Scientist: The chemical problem here is a mixed surface. On HigA, the killer suppression protein, the helices present acids (D37, E47, D48) beside bases (K34, R50), with the aromatic rings of Y41 and Y42 among them. Loops add greasy L52 and P53 and polar N97 and Q98. A binder has to satisfy charge, rings and grease at once. The sequences are these, with residues numbered sequentially along each chain.

HigA, the target: MDIVFESSKFEEECNNQRLLVKNHGADRAKRIRKRLDHLRYYANVLEDMRNLPGRCHELIHDRAGQLALDLDHPYRLIFEPADESIPTKSDGGLDWNQVTAVRIIGVENYHGK

Starting antibody Fv, heavy chain (HC) and light chain (LC): VH: EVQLQQSGAELVKPGASVKLSCTASGFTFTSYYMHWVKQRPEQGLEWIGRIYSGNGKTKYDPKFQGKATITADTSSNSAYLQLSSLTSEDTAVYYCSRWENKSGRDYWGQGTLVTVSA VL: DIQMTQSPSSLSASLGGKVTITCKASQDISDLLAWYQHKPGKGPRLLIHYANRLQPGIPSRFSGSGSGRDYSFSISNLEPEDIATYYCLQLYQGYTFGGGTKLEIK

Computed backbone of the complex, before any changes:
Amino acid sequence: MDIVFESSKFEEECNNQRLLVKNHGADRAKRIRKRLDHLRYYANVLEDMRNLPGRCHELIHDRAGQLALDLDHPYRLIFEPADESIPTKSDGGLDWNQVTAVRIIGVENYHGK
Amino acid sequence: EVQLQQSGAELVKPGASVKLSCTASGFTFTSYYMHWVKQRPEQGLEWIGRIYSGNGKTKYDPKFQGKATITADTSSNSAYLQLSSLTSEDTAVYYCSRWENKSGRDYWGQGTLVTVSA
Amino acid sequence: DIQMTQSPSSLSASLGGKVTITCKASQDISDLLAWYQHKPGKGPRLLIHYANRLQPGIPSRFSGSGSGRDYSFSISNLEPEDIATYYCLQLYQGYTFGGGTKLEIK
Repeated sequence: MDIVFESSKFEEECNNQRLLVKNHGADRAKRIRKRLDHLRYYANVLEDMRNLPGRCHELIHDRAGQLALDLDHPYRLIFEPADESIPTKSDGGLDWNQVTAVRIIGVENYHGK
Repeated sequence: EVQLQQSGAELVKPGASVKLSCTASGFTFTSYYMHWVKQRPEQGLEWIGRIYSGNGKTKYDPKFQGKATITADTSSNSAYLQLSSLTSEDTAVYYCSRWENKSGRDYWGQGTLVTVSA
Repeated sequence: DIQMTQSPSSLSASLGGKVTITCKASQDISDLLAWYQHKPGKGPRLLIHYANRLQPGIPSRFSGSGSGRDYSFSISNLEPEDIATYYCLQLYQGYTFGGGTKLEIK
């Protein structure tokens, strides 16, 4: 699916293996790259991520509208739908079968949330 | 029960076109990808392409662009594969398939034999 | 285009034995590899996705491993029902099947 980055700094890191490893360590950098590869190349809609490692899930409360993919504990990759109109089901929930673009927000330690 | 029922065998001449059908039942047709796969006699499998039945978006293997056209009709719960400008290389069994992402289970039709003979 | 080289093309083994099939991708495919079983007169059956995740209802004697470009599939305790052709499938960029491995049990 289509991927855009909220942060040009993080985008630069993800496009430079040495910088990504420098800022996140080898294990986390490998996981970040794998999650991004799956979003970019494997998934056509967000629903496709349910069959892969990383426990793709929606965040709640003050983070509602964002999603997470697990990295090395306690870190996760945070992103959100980037479709022009956010697709919803009849019950108002996010329609994962219609999300075709995502915006990458960054890496987060979920002990801080 | 999930079922994919494919149309019957075809015997066609070189240069003609053929349109194969795959009728779905037992699931919400508009919520799944429908894939088409080619198996040549005594040979392996080749992915042709897919359609998301809910929005009509398609993707093809580059080898089949211009050869294959995949469509869906939500009123009949059917996916279609049209093959144009047929040659002997198009003689094969053609399968339709649905991949169920949540369960990790897929379902396949019985296959349709297309024979291209002068 | 991603090419998949599957080995061997055919294989003969005894009941209760173990076999191993390999697939090599022309590039890193980030573990996006599946293994299929195909029997004559039936559609293919998904056994393993994401290189090593066994599908629901598939016996644990089937297993997958590998990463990057190099992937393996094994069947232990071979049974008569395992007579089939087996395929790997890359899902990284488009979809490419390996050439297949015809398994016979003697």

Colleague: One caution applies throughout: nobody has measured binding, and both the structures and the effects discussed are computed by a structure prediction model.

Scientist: Take LC Y50N first, in CDR-L2. What does the tyrosine touch?

Colleague: That can't be said, because the model doesn't settle on a placement for the starting antibody. The swap is predicted to be harmless, with no real change, so the template stays as it is. N50 does rest against HigA's L52, but a small polar amide has little to offer a greasy side chain, which may be why nothing is gained.

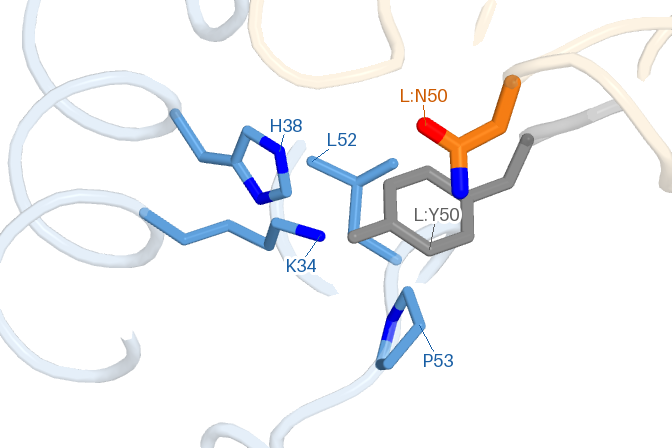
LC Y50N in close-up, with the old side chain gray, the new one orange and HigA's K34, H38, L52 and P53 blue. In every panel, a dashed line is a polar contact in that particular model; the discussion ignores those that don't recur across predictions.

Scientist: And LC Y92V, in CDR-L3?

Colleague: Y92 has no reliable contacts to list either, for the same reason. This variant brings a large predicted gain and becomes the template. V92 now sits against HigA's Y41, a reasonable match of nonpolar side chain and ring. A tyrosine could also pair with that ring, though, so the contact alone doesn't explain so big a jump.

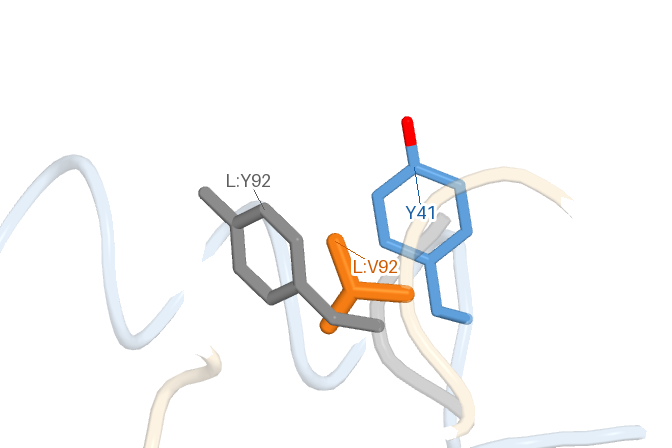
LC Y92V beside HigA's Y41, with the old binder laid onto the new pose.

Scientist: With V92 in place there are contacts to discuss. What about HC K57R + LC D28E + LC S30R?

Colleague: In the template, HC K57 in CDR-H2 forms a salt bridge with HigA's D2. In CDR-L1, D28 only grazes K30, while S30 is busy: it lies against K34 and D37, hydrogen-bonds to D37, and its backbone hydrogen-bonds to H38. The triple variant is predicted to be severely harmful, and the template stands. The model no longer finds a dependable pose, so there are no new contacts to read. S30R would bring bulk and positive charge close to K34, a plausible problem, but the three swaps can't be separated.

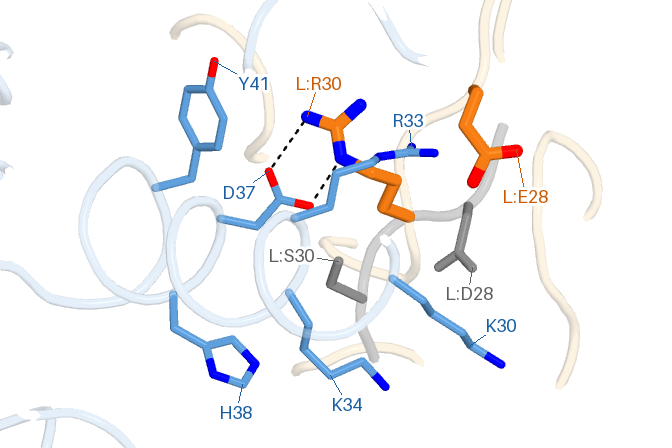
LC S30R and D28E, with HigA's K30, R33, K34, D37, H38 and Y41.

Scientist: Next, HC N101Y + LC S30W + LC H49Y. What is at stake?

Colleague: HC N101, in CDR-H3, packs against HigA's Y42 and its side chain hydrogen-bonds to that residue's backbone. LC S30 holds the D37 and H38 contacts just described. LC H49, a framework residue, lightly meets Y42. This variant underperforms the template in silico by a wide margin, so it isn't carried forward. The pose is lost again. Two of the swaps replace small polar residues with large aromatic ones, which may not fit, but no single swap can be blamed.

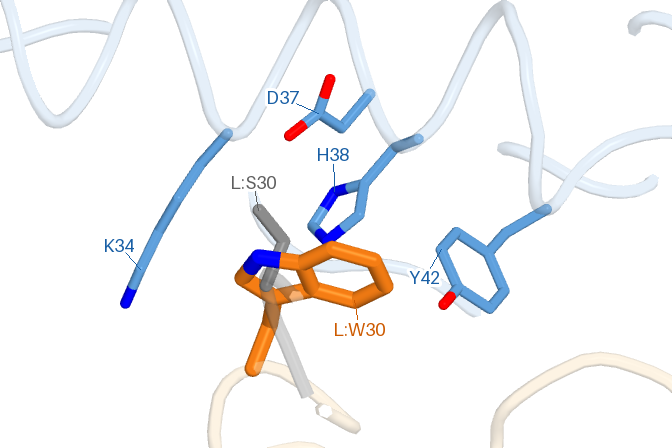
LC S30W, with HigA's K34, D37, H38 and Y42.

Scientist: Now a single swap in CDR-L2, LC R53Y.

Colleague: R53 uses its side chain to hydrogen-bond to the backbone of HigA's N51. Replacing it gives a plain predicted gain, and Y53 joins the template. The tyrosine makes light contact with N51, L52 and P53, and elsewhere HC K102 comes to rest on Y42. An aromatic ring probably suits the L52 and P53 patch better than a charged arginine does.

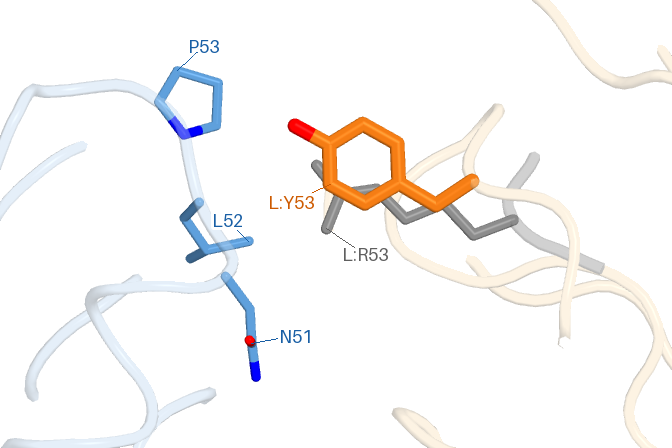
LC R53Y, with HigA's N51, L52 and P53.

Scientist: LC Q93G takes a side chain away altogether. Does CDR-L3 notice?

Colleague: Q93 packs against HigA's Y41. Even so, the variant is predicted to be harmless, about level with the template, which is kept. G93 still brushes Y41, so the glutamine side chain seems to contribute little there.

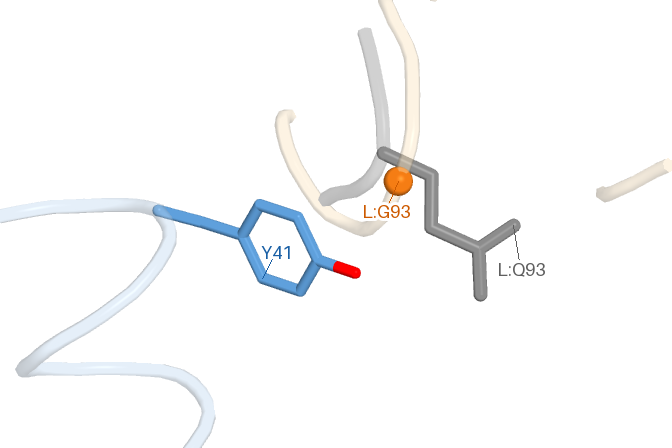
LC Q93G next to HigA's Y41.

Scientist: Then HC K102G + LC L32G + LC Y53W?

Colleague: HC K102, in CDR-H3, lies on HigA's Y42 and D48 and forms a salt bridge with D48. LC L32, in CDR-L1, packs against H38 and Y42, and Y53 has its light contacts with N51, L52 and P53. Together the swaps cause a large predicted loss, and the template is unchanged. No trustworthy pose remains. The two glycines remove a charge and a greasy side chain from the interface, a likely handicap, though the share owed to each swap is unknown.

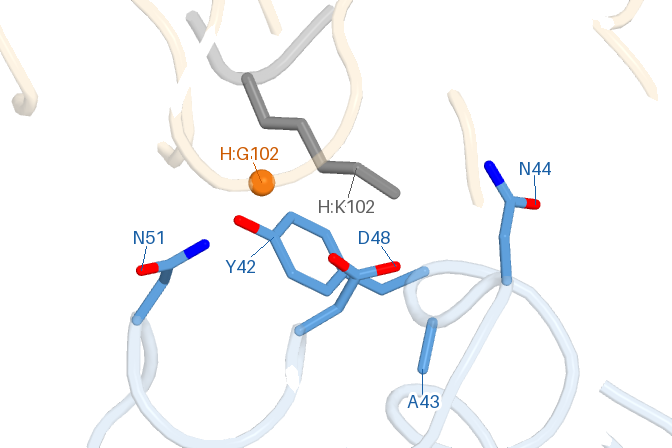
HC K102G, laid onto the earlier design's pose, with HigA's Y42, A43, N44, D48 and N51.

Scientist: What of LC S30W + LC Y53Q + LC L91W?

Colleague: S30 still bonds to HigA's D37 and H38 and lies along K34, Y53 touches the N51 to P53 stretch, and L91 in CDR-L3 just reaches Y41. The combination is predicted to be strongly harmful, so the template carries on. Once more the model can't place the antibody with any assurance. Crowding by two tryptophans is one possible cause, but the swaps arrive together and none can be singled out.

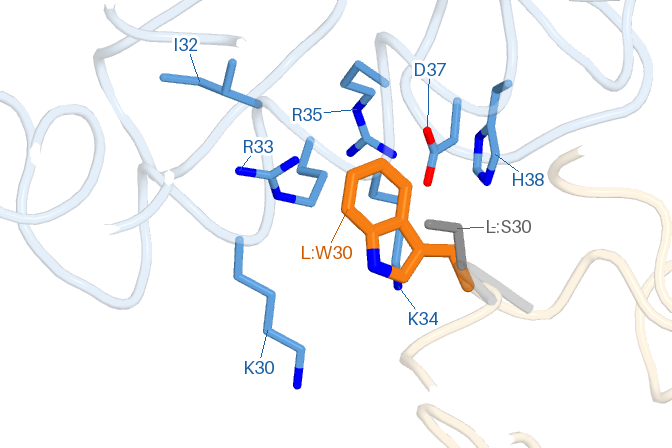
LC S30W, laid onto the earlier design's pose, with HigA's K30, I32, R33, K34, R35, D37 and H38.

Scientist: LC A51V, in CDR-L2, looks subtle. Is A51 at the interface?

Colleague: It has no lasting contact with HigA, and neither does V51. Yet the variant outperforms the template in silico by a clear step, and V51 is carried forward. The contacts don't explain this. An indirect effect within the antibody is possible, but nothing here shows it.

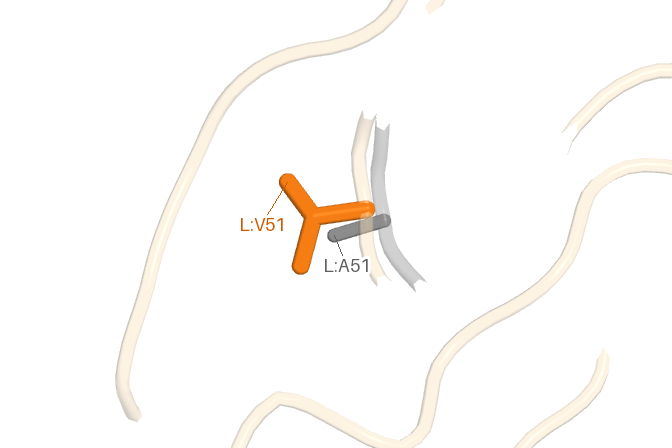
LC A51V, with no HigA residue close enough to be drawn.

Scientist: Next is HC F29Y + LC V92Y + LC Q93G, which puts the original tyrosine back at 92.

Colleague: HC F29, in CDR-H1, has no steady contact with HigA, while V92 and Q93 both pack on Y41. The trio gives a plain predicted gain and becomes the template. The whole pose shifts. Y92 now packs on D37 as well as Y41, and G93 pairs backbone to backbone with Y41. HC S31 gains a hydrogen bond to N97, and HC Y33 gains bonds to N44 and D48. LC S30 gives up its packing on K34 and D37, and Y29 still touches nothing steadily. The larger, partly polar tyrosine at 92 can address both a ring and an acid, which may help, but the credit belongs to the group.

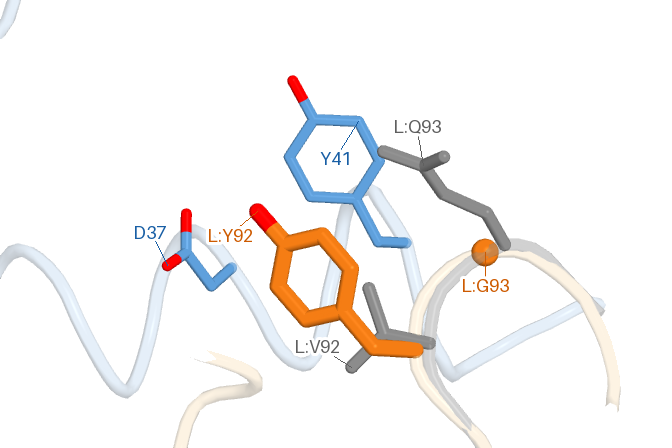
LC V92Y and Q93G near HigA's D37 and Y41, with the old binder laid onto the new pose.

Scientist: From that new template, HC Y52F removes one hydroxyl in CDR-H2. What does it hold?

Colleague: Y52 packs on HigA's V45 and hydrogen-bonds to N97, both side chain and backbone. The swap is predicted to be harmless, neither better nor worse, and Y52 stays. F52 keeps to V45 and packs on N97 without those bonds. The ring's packing may matter more here than its hydroxyl.

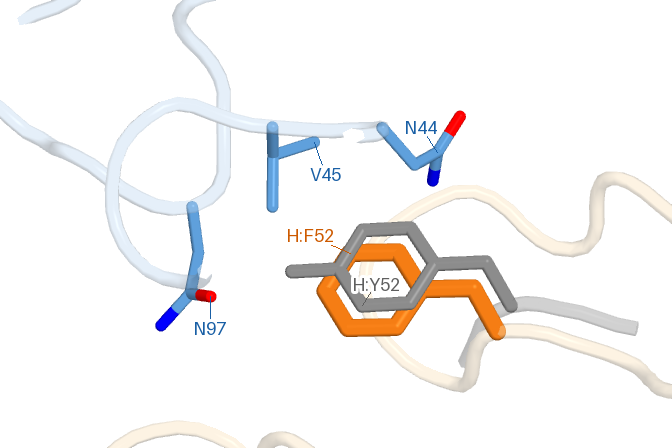
HC Y52F, with HigA's N44, V45 and N97.

Scientist: HC G104T, in CDR-H3?

Colleague: G104 barely meets HigA's N51. The variant is on a par with the template, a neutral predicted result, so G104 is retained. T104 touches N51 just as lightly, while the backbone of neighboring HC S103 picks up a hydrogen bond to N51. That extra bond brings no visible advantage.

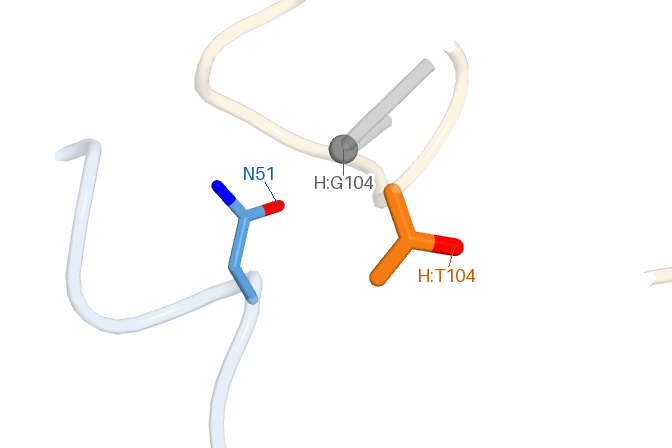
HC G104T beside HigA's N51.

Scientist: And LC S30G + LC Y53I + LC Y92T, all on the light chain?

Colleague: S30 hydrogen-bonds to HigA's D37, and its backbone bonds to H38. Y53 packs on P53, and Y92 on D37 and Y41. The triple is a predicted loss, plain rather than drastic, and the template holds. G30 keeps the backbone bond to H38 but not the one to D37, I53 still covers P53, and T92 only skims Y41. Weaker contact with D37 and Y41 is the likeliest reason, without showing which swap costs most.

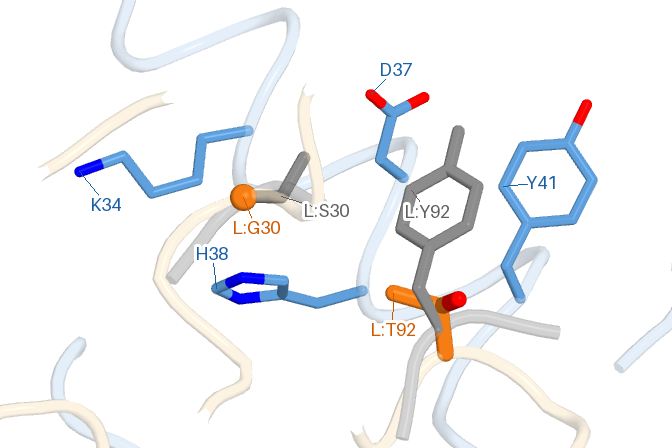
LC S30G and Y92T, with HigA's K34, D37, H38 and Y41.

Scientist: HC K102I trades a charge for grease. What does the lysine do now?

Colleague: Since the pose shifted, K102 packs on HigA's E47 and R50. The isoleucine is predicted to be harmless, with no meaningful difference, and K102 remains. I102 still packs on E47 but leaves R50. With an acid and a base both nearby, the lysine's charge may bring little net benefit.

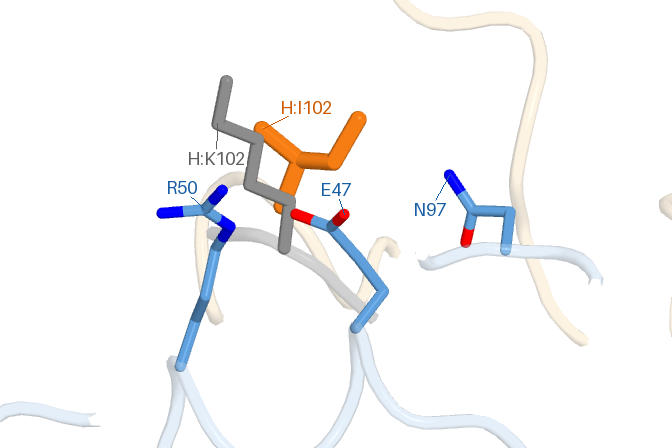
HC K102I, with HigA's E47, R50 and N97.

Scientist: What about LC Y92H?

Colleague: Y92 packs on HigA's D37 and Y41. The variant matches the template in silico, so Y92 is kept. H92 hydrogen-bonds to D37 and still packs on Y41. Both side chains are aromatic with a polar group, which fits their similar showing.

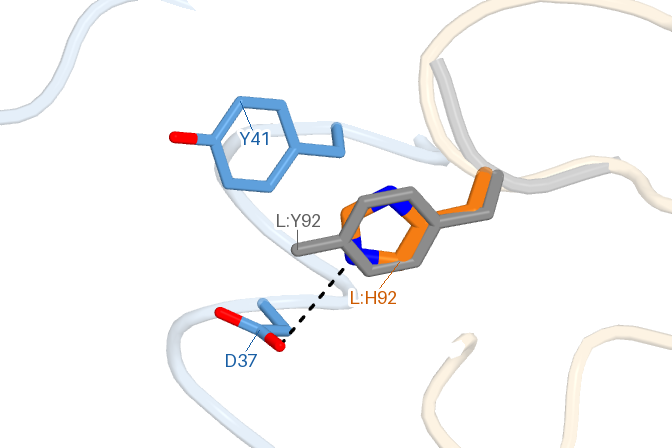
LC Y92H, with HigA's D37 and Y41.

Scientist: So which design finishes on top?

Colleague: The one carrying HC F29Y with LC A51V, R53Y and Q93G, and with Y92 restored. It is predicted to be far better than the start, and its modelled pose is now a confident one.

Final antibody, heavy and light chains: VH: EVQLQQSGAELVKPGASVKLSCTASGFTYTSYYMHWVKQRPEQGLEWIGRIYSGNGKTKYDPKFQGKATITADTSSNSAYLQLSSLTSEDTAVYYCSRWENKSGRDYWGQGTLVTVSA VL: DIQMTQSPSSLSASLGGKVTITCKASQDISDLLAWYQHKPGKGPRLLIHYVNYLQPGIPSRFSGSGSGRDYSFSISNLEPEDIATYYCLQLYGGYTFGGGTKLEIK

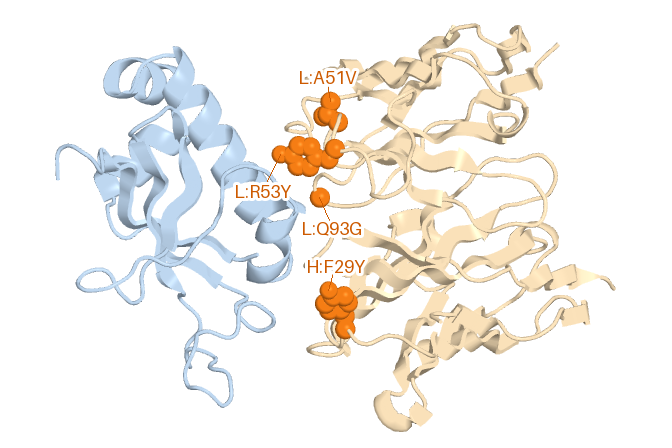
The whole final complex, with HigA pale blue, the binder pale orange and the side chains that differ from the start as orange spheres.

Scientist: What, then, does HigA want from a binder?

Colleague: The predictions favor an aromatic residue with some polarity at LC 92, facing Y41 and D37, and tyrosine rather than arginine at LC 53, over L52 and P53. LC L32 and Y50 add to the cover over H38 and L52, though Y50 was never varied in this final pose. At LC 30, a small polar serine serves D37 and H38. Arginine and tryptophan there appear only in variants that fail badly, always with other swaps, so avoiding them is prudent rather than proven. Nearby, LC D31 pairs its negative charge with K34.

On the heavy chain, Y33 and N101 supply hydrogen bonds to the polar and acidic stretch around N44 and D48. An aromatic ring at 52 suits V45 and N97, with or without its hydroxyl. Position 102 accepts lysine or isoleucine, while glycine appears only in a failed combination. The general caution is against bulk where a small polar residue already fits, and against stripping away side chains that cover the rings.